Q: What is the starting design, and how does it sit on its target?

The target is a bacterial carrier domain-containing protein: MSLNKKAIEAAIKARIVEIAAETGDDASELGVDEIIPATGLIDSTGLLELIAWYEKTYQIPLAQEEINIDNLGSLARMAEFVLRKKGLL

The binder is a nanobody, numbered sequentially along its chain: EVQLLESGGGEVQPGGSLRLSCAASGFTFSNDAMTWYRQAPGKQREWVSVIMLESLIFYAESVKGRFTISRDNAKNTLYLQMSSLRAEDTAVYYCAKSRKFRLGEGAYYWGQGTLVTVKP

A: The structures and outcomes here are computed predictions, unverified by measurement. The binder's V50, M52 and F58 in CDR2 gather around target P37, while its T35 touches target A38 and its L56 meets target S44. Framework W47 lies against target I35 and I69. CDR3 reaches target E29, E34, T39 and G40.

Q: What does K100L do in CDR3?

A: It is predicted to impair binding greatly. The lysine rests against target G40, and with leucine the binder has no reliable placement. This loop may suit a long, charged side chain better than a branched, oily one.

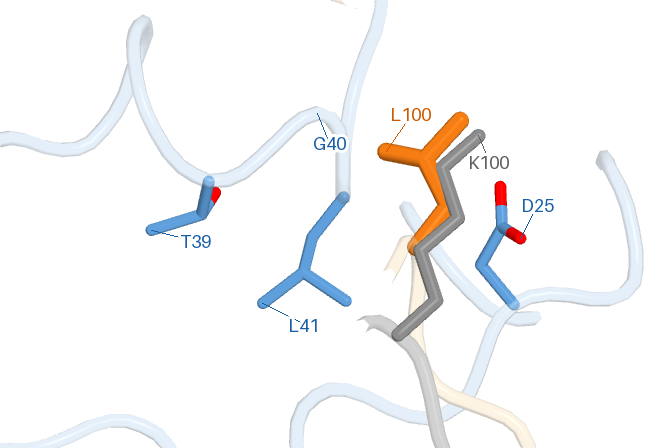
K100L overlaid on the parent's pose, with the old side chain gray, the new one orange, and target D25, T39, G40 and L41 blue. In every panel, a dashed line is a polar contact in that particular model; the text counts only contacts that most of the models share.

Q: And F58I in CDR2?

A: It ranks far lower than the parent, meaning the best design so far. Phenylalanine contacts target P37 and I69, whereas isoleucine yields no convincing complex. Being hydrophobic is apparently not enough.

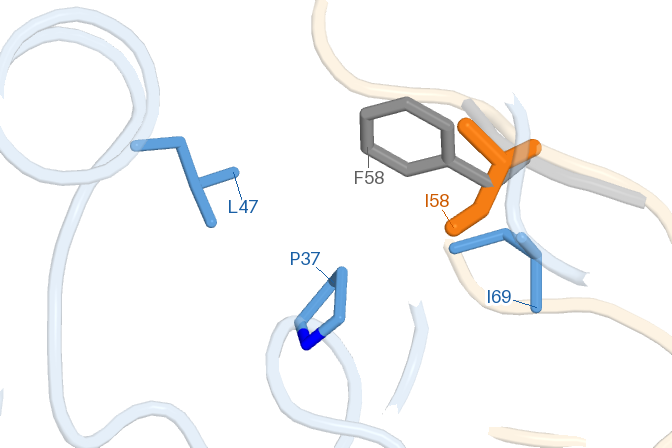
F58I overlaid on the parent's pose, beside target P37, L47 and I69.

Q: What about F58Q?

A: This design is expected to be a much weaker binder, again without a dependable pose. Both replacements remove a flat aromatic face, which probably fits well against the target's proline ring.

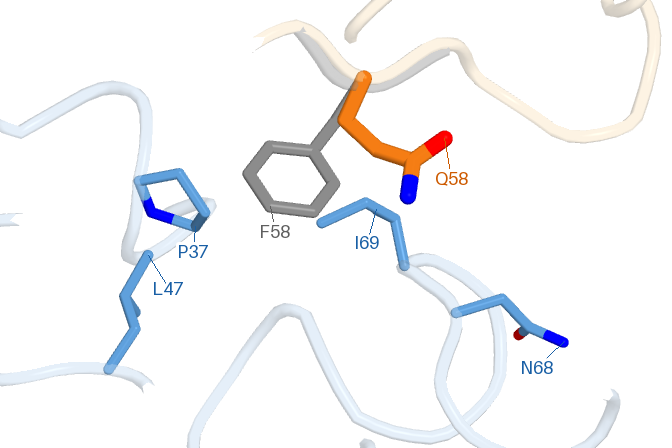
F58Q overlaid on the parent's pose, with target P37, L47, N68 and I69.

Q: How does Y108D in CDR3 fare?

A: It is predicted to bind far worse. The tyrosine hydrogen-bonds to target E34, and the aspartate design cannot be placed with confidence. Repulsion between the two acids is a plausible cause.

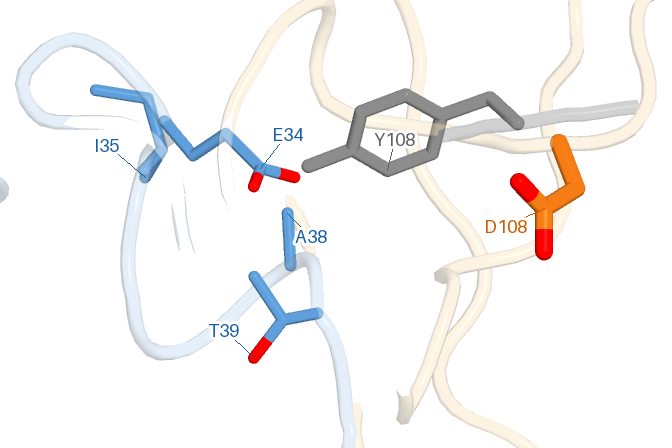
Y108D overlaid on the parent's pose, near target E34, I35, A38 and T39.

Q: What happens with E54G in CDR2?

A: It is predicted to improve binding and becomes the parent. Glutamate only grazes target S44, but glycine hydrogen-bonds to it through the backbone. The binder's L53 also gains backbone bonds to that serine and contact with target D43, although its Y108 loses the bond to target E34. Dropping the side chain may let the loop settle closer.

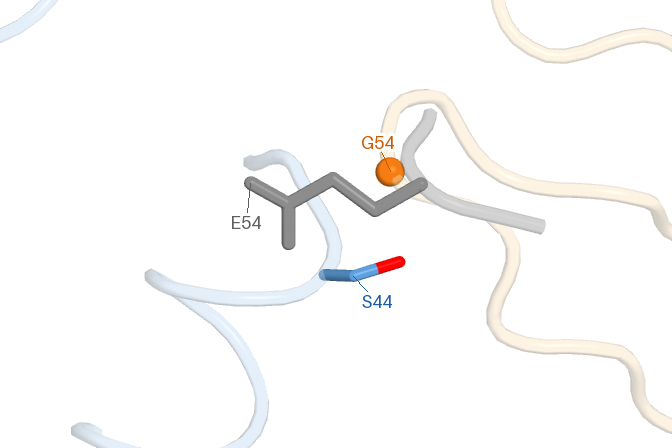
E54G beside target S44, with the old binder overlaid on the new pose.

Q: And S98G in CDR3?

A: It ranks far higher and is carried forward. Serine touches target T39 and hydrogen-bonds to its backbone, while glycine merely skims target A38, T39 and G40. However, the binder's R99 gains a salt bridge to target E34 and a backbone-to-backbone bond with target T39. Making room for these seems to outweigh the losses, which include binder L53's contact with target D43.

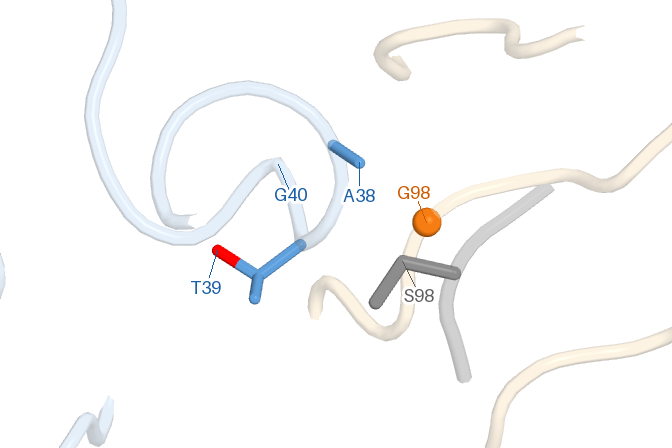
S98G with target A38, T39 and G40.

Q: How does G54S compare?

A: It is expected to hurt badly. Serine makes its own hydrogen bond to target S44 in place of glycine's, but the binder's L53 and L56 lose their backbone bonds to that residue. Even a small side chain appears to disturb the loop's fit.

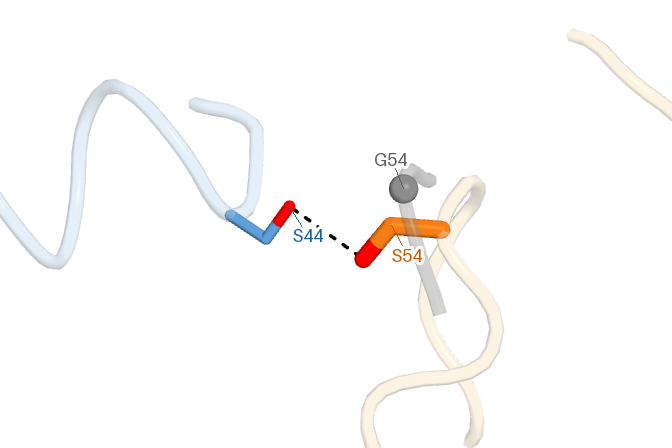
G54S next to target S44.

Q: What does G98T do?

A: It is predicted to bind much worse. Glycine lies lightly against target A38 through G40, and threonine leaves no trustworthy pose. Its branched side chain probably crowds this close approach.

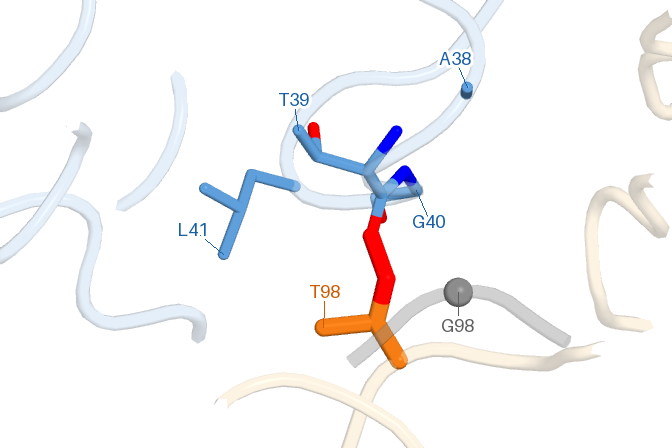
G98T with target A38, T39, G40 and L41.

Q: And V50M in CDR2?

A: It ranks far lower. Valine sits against target P37 and A38, while the methionine design has no clear docking arrangement. The longer chain may not fit against this helical patch.

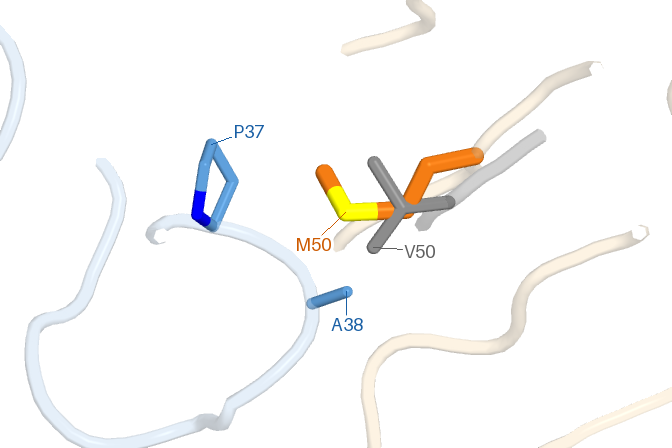
V50M beside target P37 and A38.

Q: What about G98W?

A: It is expected to be a much weaker binder. Unlike glycine, tryptophan packs against target E34, T39 and L41, and binder R102 gains contact with target E29. Yet the binder's L53, G54 and L56 each lose a backbone bond to target S44. Bulk in CDR3 may lever CDR2 out of position.

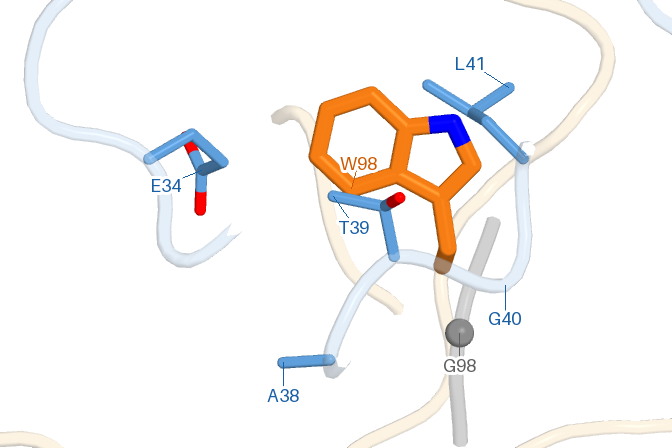
G98W among target E34, A38, T39, G40 and L41.

Q: How does M52L in CDR2 turn out?

A: It is predicted to impair binding severely. Methionine spans target P37, D43 and L47, and with leucine the pose becomes uncertain. A flexible, unbranched chain may be needed to reach across them.

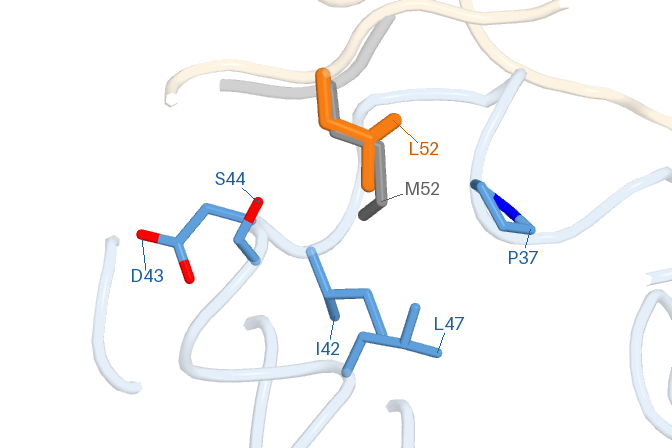
M52L overlaid on the parent's pose, with target P37, I42, D43, S44 and L47.

Q: What does the CDR1 mutation D32T do?

A: It ranks lower. Aspartate brushes target T39 and G40, whereas threonine makes no lasting contact. Binder L53 regains contact with target D43, and binder S55 adds a backbone bond to target S44, so the contacts do not readily explain the drop.

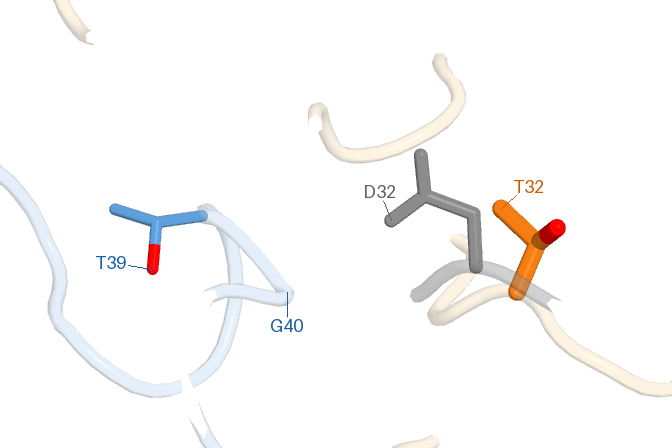
D32T near target T39 and G40.

Q: And R102N in CDR3?

A: It ranks about level, so the parent stays. In this parent, arginine only grazes target T23 and D25, and asparagine has no consistent partner. Binder S55 gains a backbone bond to target S44, with no evident net benefit.

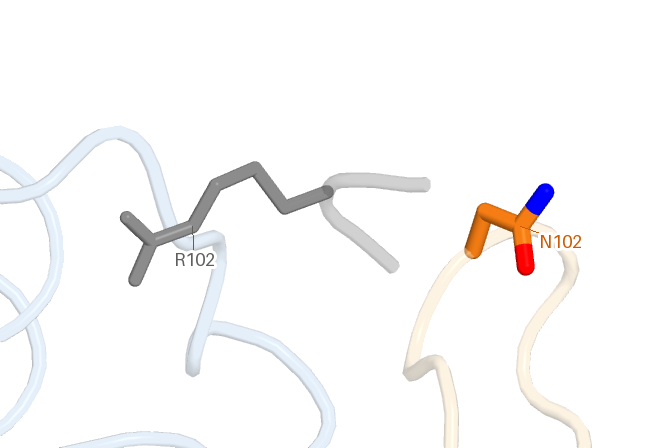
R102N with the old binder overlaid on the new pose and no target residue close enough to draw.

Q: What happens with S55G in CDR2?

A: It is expected to help, and this design becomes the parent. Serine has only glancing contact with target S44, while glycine forms a backbone hydrogen bond to it. Binder G54 loses its own such bond, so the benefit may come from a more relaxed turn.

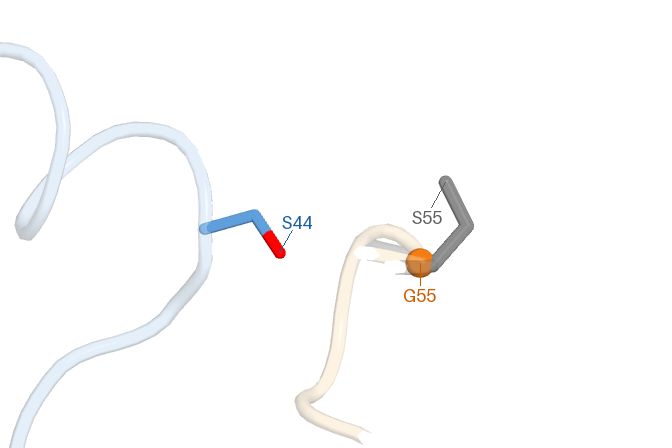
S55G beside target S44.

Q: How does G54D fare?

A: It is predicted to bind far worse. Glycine now just skims target S44, whereas aspartate hydrogen-bonds to that residue's side chain and backbone. But it brings negative charge near target D43, and the binder's L53 and G55 lose their backbone bonds to target S44. Since neutral serine also ranks far below glycine, repulsion is probably only part of the cost.

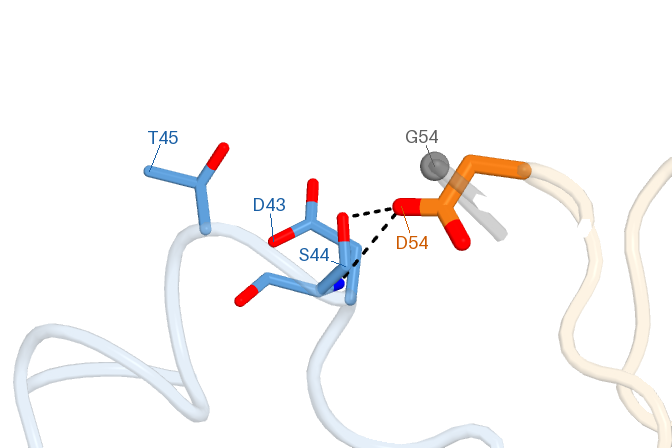
G54D with target D43, S44 and T45.

Q: And Y108L?

A: It is predicted to bind about as well, and the parent is kept. Tyrosine here bonds to target E34 and contacts target T39. Leucine only brushes target A38, with which binder V50 loses contact. The tyrosine's contacts thus look dispensable, suggesting that Y108D suffers mainly from its charge.

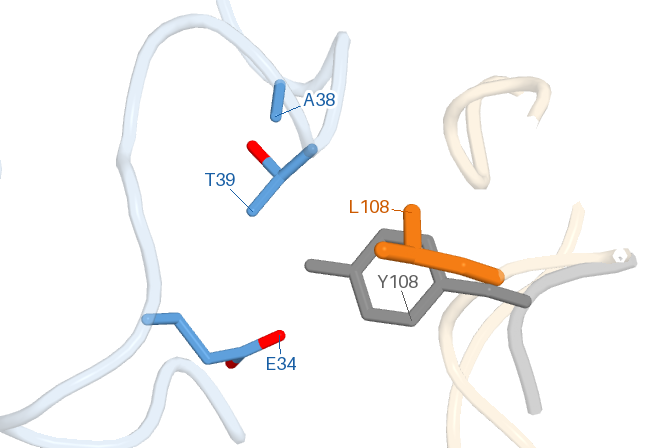
Y108L near target E34, A38 and T39.

Q: Which design comes out best overall?

A: The one carrying E54G, S55G and S98G, which ranks far higher than the start and has a confidently predicted interface: EVQLLESGGGEVQPGGSLRLSCAASGFTFSNDAMTWYRQAPGKQREWVSVIMLGGLIFYAESVKGRFTISRDNAKNTLYLQMSSLRAEDTAVYYCAKGRKFRLGEGAYYWGQGTLVTVKP

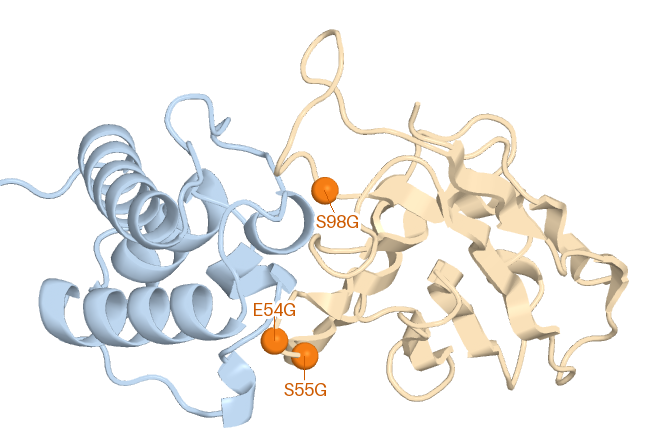
The whole final complex, with the target pale blue, the binder pale orange, and E54G, S55G and S98G as orange spheres.

Q: What does this target want from a binder?

A: The predictions favor a closely fitted hydrophobic patch over target P37, A38, L47 and I69, built from the binder's compact V50, flexible M52 and aromatic F58. They also favor glycine at binder positions 54, 55 and 98, apparently to let the backbone approach. The binder's L53, G55 and L56 then hydrogen-bond to target S44, and its R99 to target T39. Positive side chains suit the nearby acids, with binder R99 pairing with target E34 and binder K100 with target D25.

On the binder, asparagine at 102 and leucine at 108 look tolerable. The predictions disfavor side chains at 54 and 98, even ones that add contacts, as well as reshaping the hydrophobic patch, the K100L and D32T swaps, and negative charge facing target E34 or D43.